# Side-chain substitutions in a nanobody against a DUF3168 protein

The starting design was a 117-residue nanobody (VHH), modeled against a DUF3168 domain-containing protein from Actinomycetes. All structures here were computed rather than measured, so every effect on binding is a prediction.

Target sequence: MRPPDIKQQLLAHLADILAVPAYSTRPDGPDAPVRFVRVTATGGDGRHSRVAYTVQLTIDSYAESTGRAARLAMDVDEAMHALPATPLPVTTPVTGTAPAESPDPDTTQARYTATYQLPTIIQ

Starting nanobody: QVQLQESGGGLVQAGGSLRLSCKASGIIISDYHMTWYRQAPGKERELVALITTSGLTYTVDSVKGRFTISRDNVQNTVYLEMNNLKPEDTAVYYCNAMDAYTHEQYWGQGTQVTVSS

Modelled complex:
């Protein structure tokens, strides 16, 4: 039995519930959207039992301004804490950092960042 | 005591519409993520739709475009508007409230929806 691919499931879910594009790699180039979210797997505690483990994900919320990025990040935060109510294999408690302003160091795009711990079940 | 009371179920012809309501007491739903679940006989309970405290909605693929979840925080009530009903939608529908902060959950007793062909 293997752990679910929670990152890929989460990308699809966030794109749906937030109505913005969701990526694992920041898009670039002249046609890249200004408003989007990025999901990065940043670790976790690994396997806790035969049926459970914790995944750590970092979510970057990009928008046209820092105020709009903050608002998108609040919607992300709400969606992440609501994950146990969805069909995704995430249980309670979901925990995370408060979304924080963190302009993109390479592009200076307006961005907020938060990190979440997702208890997951092996299906 | 927390109570979630579903209503609005019944018998309807395929292609018809129903609106389910979930009236809450003992909690203020503005602090809760609200969901509708359904369970057909002999099957596992499955999520149908979710609405967050801020109004973000999620609807499962099998009912997307046909079912709409909404909330009225003034009436302390959550709705499920069900259109173009199919026999496969026949189930007991349950309301669930999850505290957005503590993740504690409460369940209603359910309302039967039966869709005849």
């Amino acid at each position: 039995m293997r752990p679910p691919d929670i990152k890929q499931q989460l990308l699809a879910h966030l794109a749906d519930i937030l109505a913005v594009p969701a990526y694992s790699t920041r898009p670039d180039g002249p046609d890249a959207p200004v408003r989007f979210v990025r999901v990065t797997a940043t670790g976790g505690d690994g396997r806790h039992s035969r049926v459970a483990y914790t995944v750590q994900l970092t979510i970057d919320s990009y928008a046209e301004s820092t105020g709009r990025a903050a608002r998108l990040a609040m919607d992300v935060d709400e969606a992440m804490h609501a994950l146990p109510a969805t069909p995704l294999p995430v249980t309670t408690p979901v925990t995370g950092t408060a979304p924080a302003e963190s302009p993109d160091p390479d592009t200076t795009q307006a961005r907020y960042t938060a990190t979440y711990q997702l208890p997951t079940i092996i299906q | 005591q927390v109570q979630l009371q579903e209503s609005g179920g019944g018998l309807v012809q395929a292609g018809g519409s129903l609106r389910l309501s979930c009236k809450a007491s003992g909690i203020i739903i503005s602090d809760y993520h609200m969901t509708w679940y359904r369970q057909a006989p002999g099957k596992e309970r499955e999520l149908v739709a979710l609405i967050t405290t801020s109004g973000l909605t999620y609807t499962v693929d099998s009912v997307k475009g046909r079912f709409t979840i909404s909330r009225d925080n003034v009436q302390n009530t959550v709705y499920l508007e069900m259109n173009n009903l199919k026999p496969e939608d026949t189930a007991v529908y349950y309301c669930n409230a999850m505290d957005a902060y503590t993740h504690e959950q409460y369940w209603g007793q359910g309302t039967q929806v039966t869709v005849s062909s």

Numbering runs sequentially along each chain, without an antibody numbering scheme. The nanobody sat on a largely helical surface, with CDR2 doing much of the work. Its T52, T53 and S54 hydrogen-bonded to target E78, L56 lay against target I17, D75 and A79, and Y58 covered target H13, D16, I17 and P87. From the framework, L47 touched target P87 and K64 formed a salt bridge with target D16. H33 in CDR1 met target A82, while M98 and H103 in CDR3 reached target A85 and T92, respectively.

## 1. T53E/S54Y

The T53E/S54Y mutant was predicted to bind far more weakly than the starting design, and could not be placed reliably on the target. Both original residues had hydrogen-bonded to target E78 through backbone and side chain. Glutamate probably brought like charges together, while tyrosine may have been too bulky to replace serine.

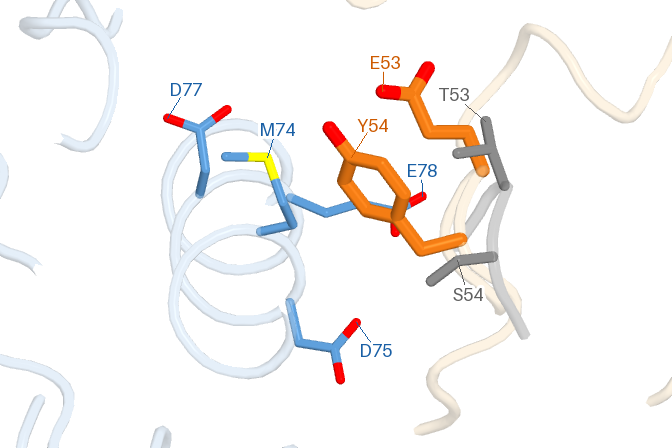
T53E/S54Y laid onto the earlier pose, with old side chains gray, new ones orange, and target M74, D75, D77 and E78 blue. Throughout, dashed lines are the polar contacts of just the one model drawn; the description keeps to bonds found in a majority of the models.

## 2. I29F/A100S

The computed verdict on I29F/A100S was essentially unchanged binding. Neither position 29 in CDR1 nor position 100 in CDR3 touched the target steadily, before or after, which probably explains the tolerance. The starting design was kept.

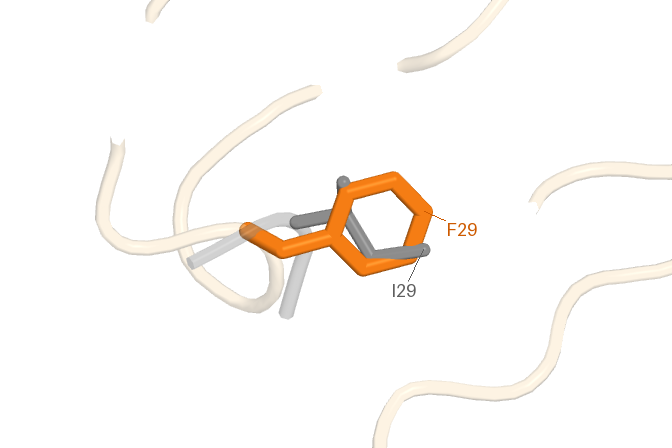
I29F, with no target residue close enough to draw.

## 3. L50V/S54Y

Once L50V/S54Y was made, the binder was expected to grip far more loosely than the starting design, and its position became uncertain. L50 in CDR2 had only grazed target A85 and T86, whereas S54 had bonded to target E78. Tyrosine at 54 was again a suspect, although shortening L50 could also have contributed.

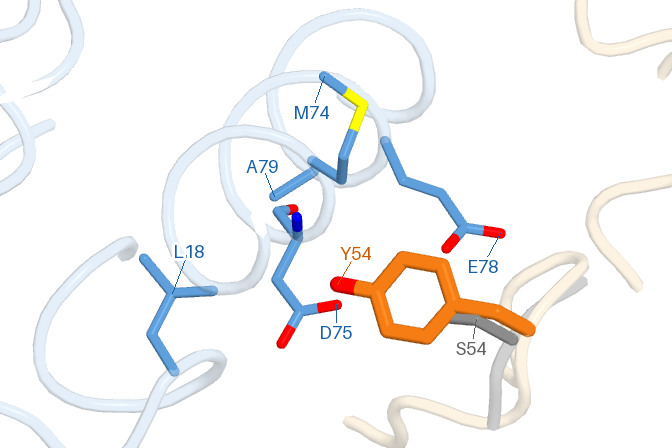
S54Y laid onto the earlier pose, near target M74, D75, E78 and A79.

## 4. L50I/L56V

With L50I/L56V, the binder was predicted to bind much less avidly, and no dependable arrangement emerged. Both substitutions preserved hydrophobicity but moved the branch point toward the backbone. Valine is also shorter, and may have fallen short of target I17, D75 and A79, against which L56 had rested.

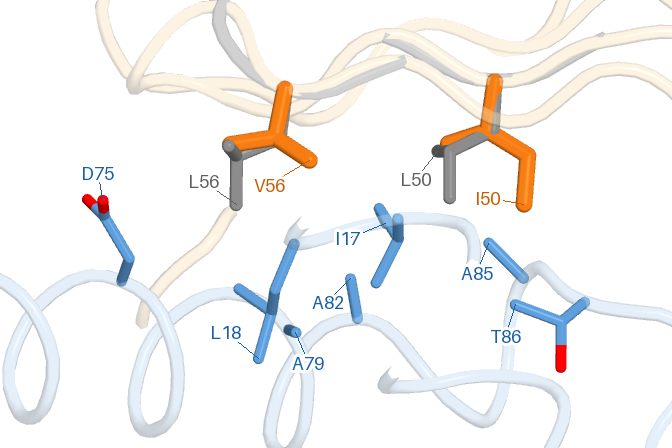
L50I/L56V laid onto the earlier pose, near target I17, D75, A79, A85 and T86.

## 5. T57S/Y58E

The T57S/Y58E mutant was expected to show much weaker binding than the starting design, and lacked a credible placement. T57 in CDR2 had merely brushed target I17, but Y58 had covered a broad patch. Glutamate removed that aromatic surface and probably put a negative charge near target D16.

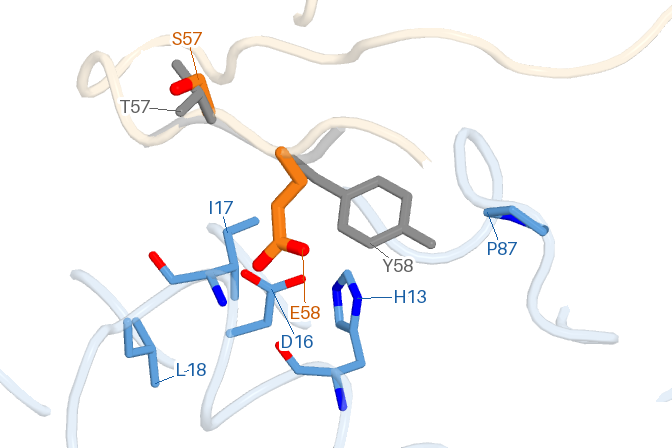
T57S/Y58E laid onto the earlier pose, near target H13, D16, I17 and P87.

## 6. S54R/L56D

The predicted verdict on S54R/L56D was greatly reduced binding, with the complex poorly defined. Arginine might seem a natural partner for target E78, but may not have fitted the space that serine occupied. Aspartate, meanwhile, put a carboxylate where leucine had met hydrophobic target I17 and acidic D75.

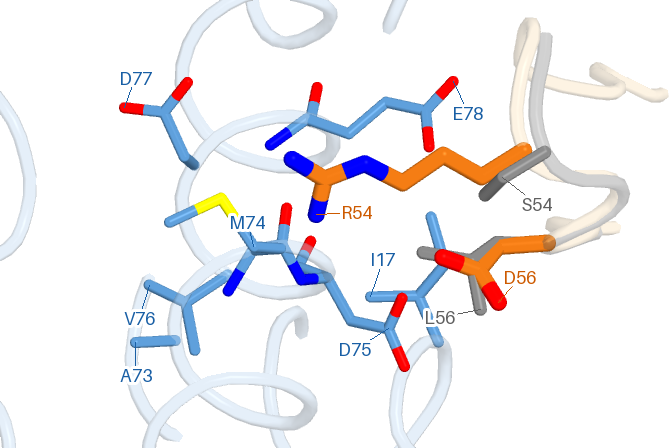
S54R/L56D laid onto the earlier pose, near target I17, D75, D77 and E78.

## 7. L56A/H103L

After L56A/H103L, the modeled grip was far looser than that of the starting design, and the binder found no convincing seat. Alanine removed most of the side chain that had lain against target I17, while leucine replaced the histidine ring beside target T92. Either loss could have been responsible.

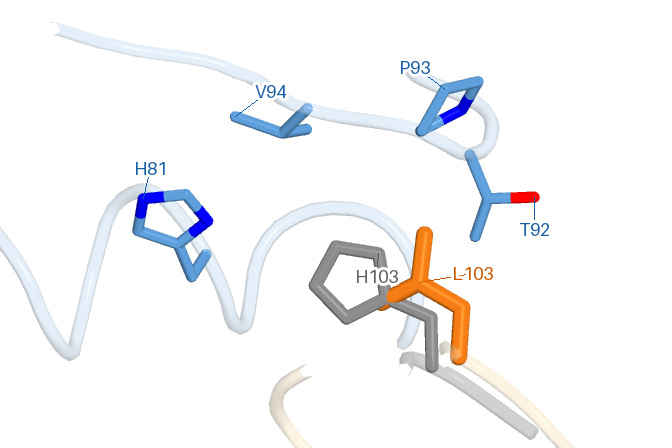
H103L laid onto the earlier pose, near target H81, T92, P93 and V94.

## 8. L56I/Y58T

With L56I/Y58T, predicted binding fell steeply and the binder's orientation was left in doubt. Isoleucine kept the volume of leucine but changed its shape, and threonine was much smaller than tyrosine. Both original residues had touched target I17, so the pair probably disturbed one shared patch.

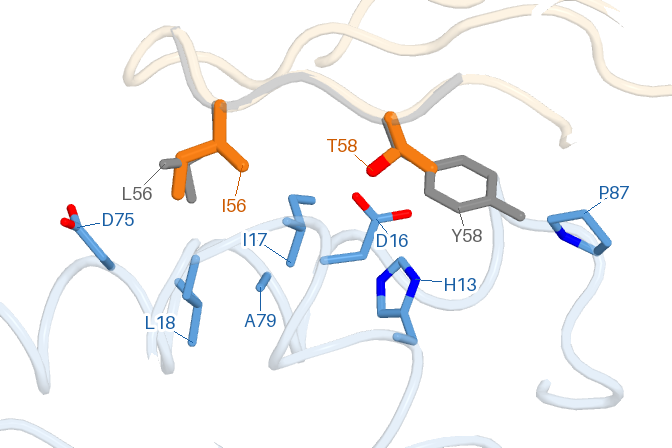
L56I/Y58T laid onto the earlier pose, near target H13, D16, I17, D75 and P87.

## 9. L56Q/Y58F

The L56Q/Y58F mutant was predicted to bind far more weakly than the starting design, without settling into a reliable position. Glutamine brought a polar amide toward target I17 and A79, while phenylalanine removed only the hydroxyl of Y58. Since they changed together, this did not establish that the hydroxyl was needed.

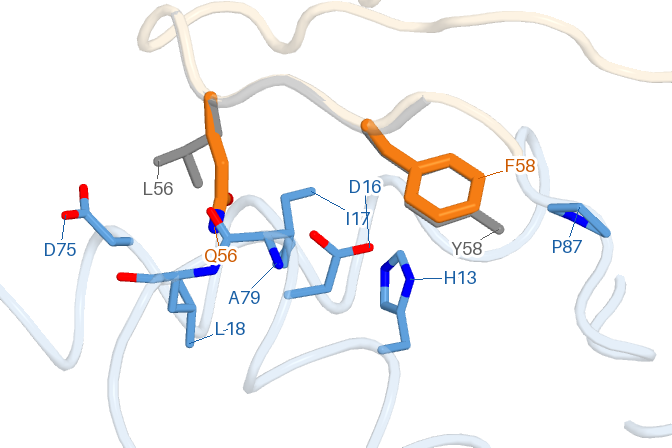
L56Q/Y58F laid onto the earlier pose, near target H13, D16, I17, D75 and A79.

## 10. L56M/Y58H

The computed verdict on L56M/Y58H was sharply reduced binding, with no trustworthy placement. Methionine is hydrophobic but unbranched, and histidine is aromatic but smaller and more polar than tyrosine. The patch around target I17 seemed to demand a closer match in shape than this pair supplied.

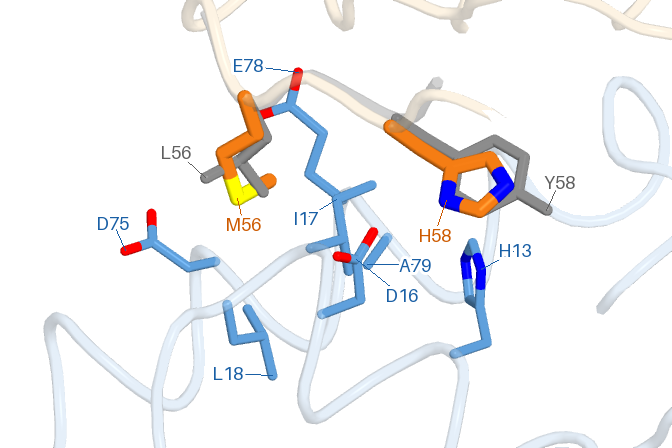
L56M/Y58H near target H13, D16, I17, D75 and A79.

## 11. T53L/E104Q

Once T53L/E104Q was made, the binder was expected to grip more tightly than the starting design. Leucine gave up threonine's hydrogen bonds to target E78 and lay against that residue instead, plausibly along its methylene groups. Position 104 in CDR3 made no steady contact in either form, but removing its charge may have helped near an acidic surface. Both substitutions were carried forward as the best design so far.

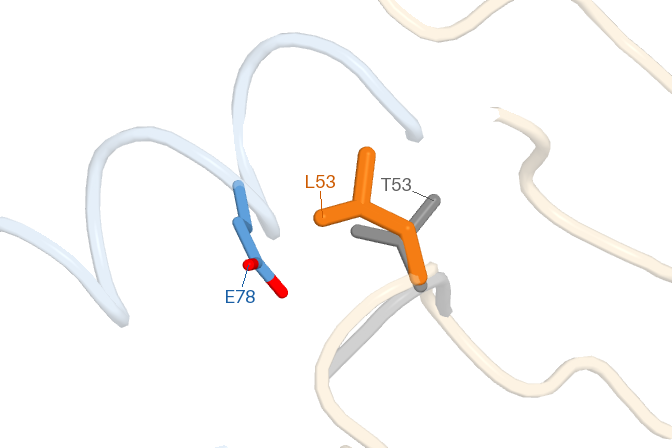
T53L beside target E78.

## 12. H33F/A100S

With H33F/A100S, the binder was predicted to bind more avidly than the best design so far. H33 had rested on target A82, whereas the larger, nonpolar phenylalanine also reached target H81. Serine lost alanine's faint contact with that histidine, and L53 ceased to lie against target E78. The broader aromatic contact was the likelier source of the gain, though it was not tested alone. Both substitutions were retained.

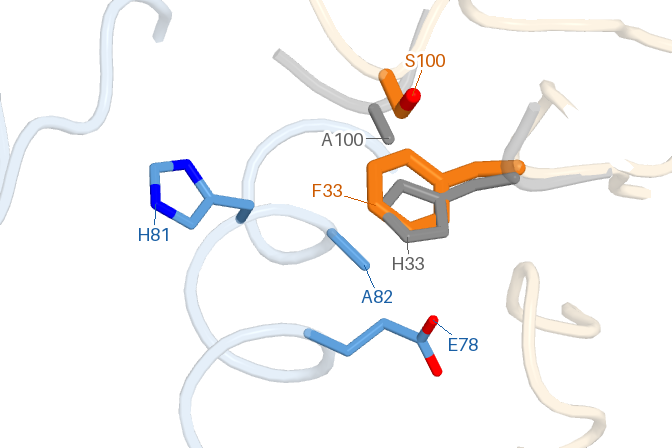
H33F/A100S near target E78, H81 and A82.

## 13. I29F/Y101K

The I29F/Y101K mutant was expected to show stronger binding than the best design so far. Neither position 29 nor position 101 in CDR3 contacted the target steadily, before or after, so direct contacts did not explain the gain. Elsewhere, L53 returned to target E78 and M98 settled against target A82 and P84, perhaps through small loop adjustments. This pair was also carried forward.

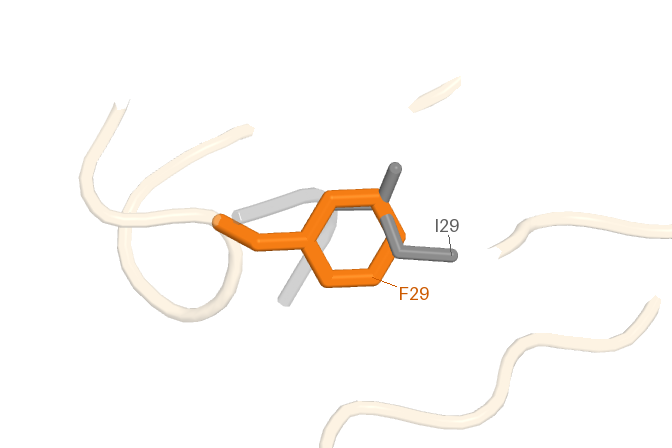
I29F, with no target residue near enough to be shown.

## 14. T57I/H103W

The predicted verdict on T57I/H103W was greatly reduced binding relative to the best design so far, with no secure placement. By now H103 hydrogen-bonded to the backbone and side chain of target H81 and nestled against target T92, P93 and V94. Tryptophan probably could not reproduce that compact, polar fit, although enlarging T57 beside target I17 may also have hurt.

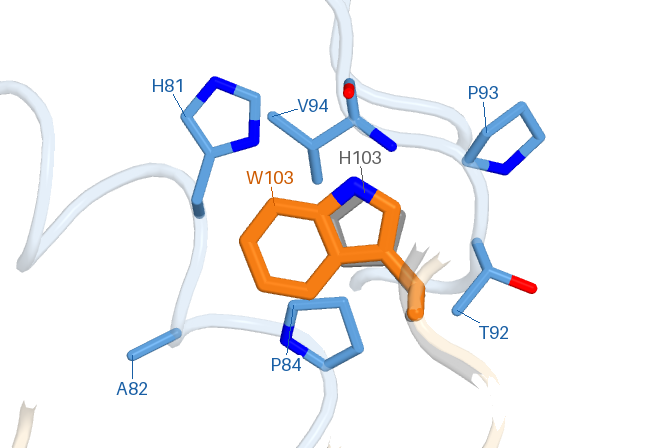
H103W laid onto the earlier pose, near target H81, T92, P93 and V94.

## 15. L56W/S100T

After L56W/S100T, the modeled grip was far looser than that of the best design so far, and the binding geometry was uncertain. S100 had only skimmed target H81, whereas L56 had fitted against target I17 and D75. The large indole may have crowded a site suited to leucine's shape.

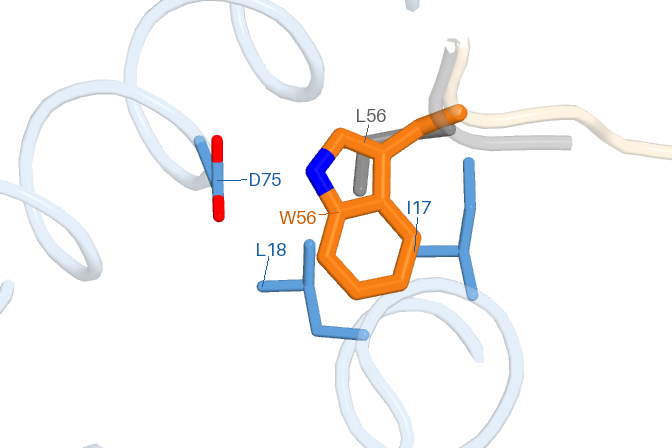
L56W near target I17, L18 and D75.

## 16. S54A/Y58W

With S54A/Y58W, the binder was predicted to bind much less avidly than the best design so far, although it kept a defined position. Alanine preserved the backbone hydrogen bond to target E78 but lost the one made by serine's hydroxyl. Tryptophan still covered target H13 and I17 but traded D16 for P87, and binder L47 gained contact with target T86. The new contacts apparently did not repay the losses.

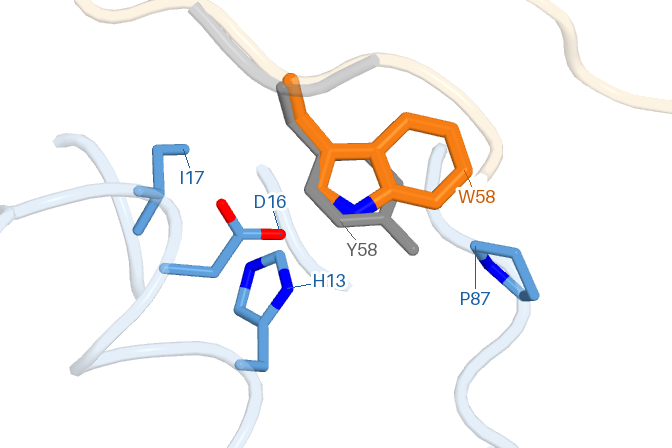
Y58W near target H13, D16, I17 and P87.

## 17. L53N/M98H

The L53N/M98H mutant was expected to show weaker binding than the best design so far. Asparagine only grazed target E78, losing leucine's packing and the backbone hydrogen bond present by then. Histidine lost methionine's contacts with target A82 and P84. Binder K101 gained a salt bridge to target D77, but Y37 lost its hydrogen bond to the backbone of target A85, and L50 and Y58 slipped from target A82 and D16, respectively. Nonpolar side chains seemed to suit these two positions better, and the mutant was set aside.

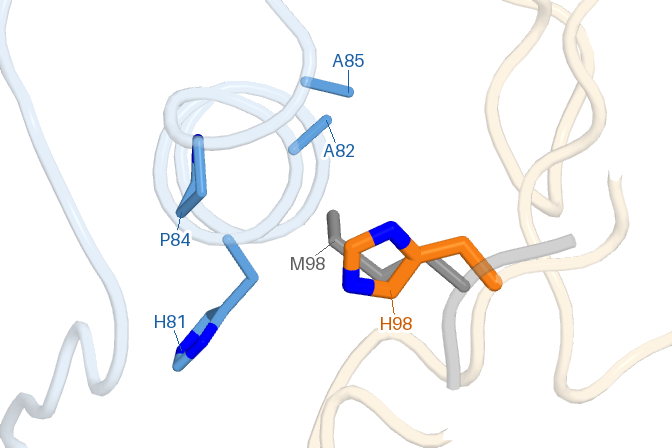
M98H near target H81, A82, P84 and A85.

## The resulting design and its target

The best design overall was mutant 13, carrying I29F/H33F/T53L/A100S/Y101K/E104Q. It was predicted to bind far better than the starting nanobody, with a confidently modeled interface.

Final nanobody: QVQLQESGGGLVQAGGSLRLSCKASGIIFSDYFMTWYRQAPGKERELVALITLSGLTYTVDSVKGRFTISRDNVQNTVYLEMNNLKPEDTAVYYCNAMDSKTHQQYWGQGTQVTVSS

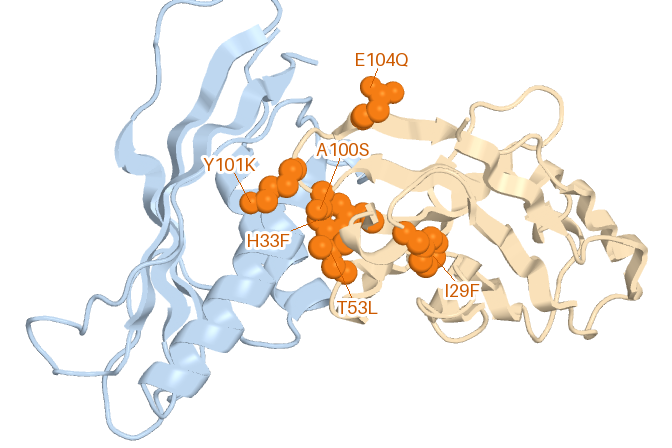
The whole final complex, with the target pale blue, the binder pale orange, and side chains differing from the start as orange spheres.

The predictions favored small hydroxyl-bearing residues at binder positions 52 and 54, hydrogen-bonded to target E78, with leucine between them. They also favored L56 against target I17 and D75, and Y58 across target H13, D16 and I17. Around target A82, nonpolar side chains were preferred: F33, which also reached target E78 and H81, together with L50 and M98. H103 supplied a compact, hydrogen-bonding ring between target H81 and the loop from T92 to V94. In the framework, Y37 bonded to the backbone of target A85, L47 met target P87, and K64 paired with target D16.

Because substitutions always came in pairs, individual preferences remained inferences. Within that limit, the predictions argued against acidic residues facing target D16, D75 or E78, against bulk or loss of the hydroxyl at binder position 54, and against replacing L56, Y58 or H103, even with a chemically similar residue.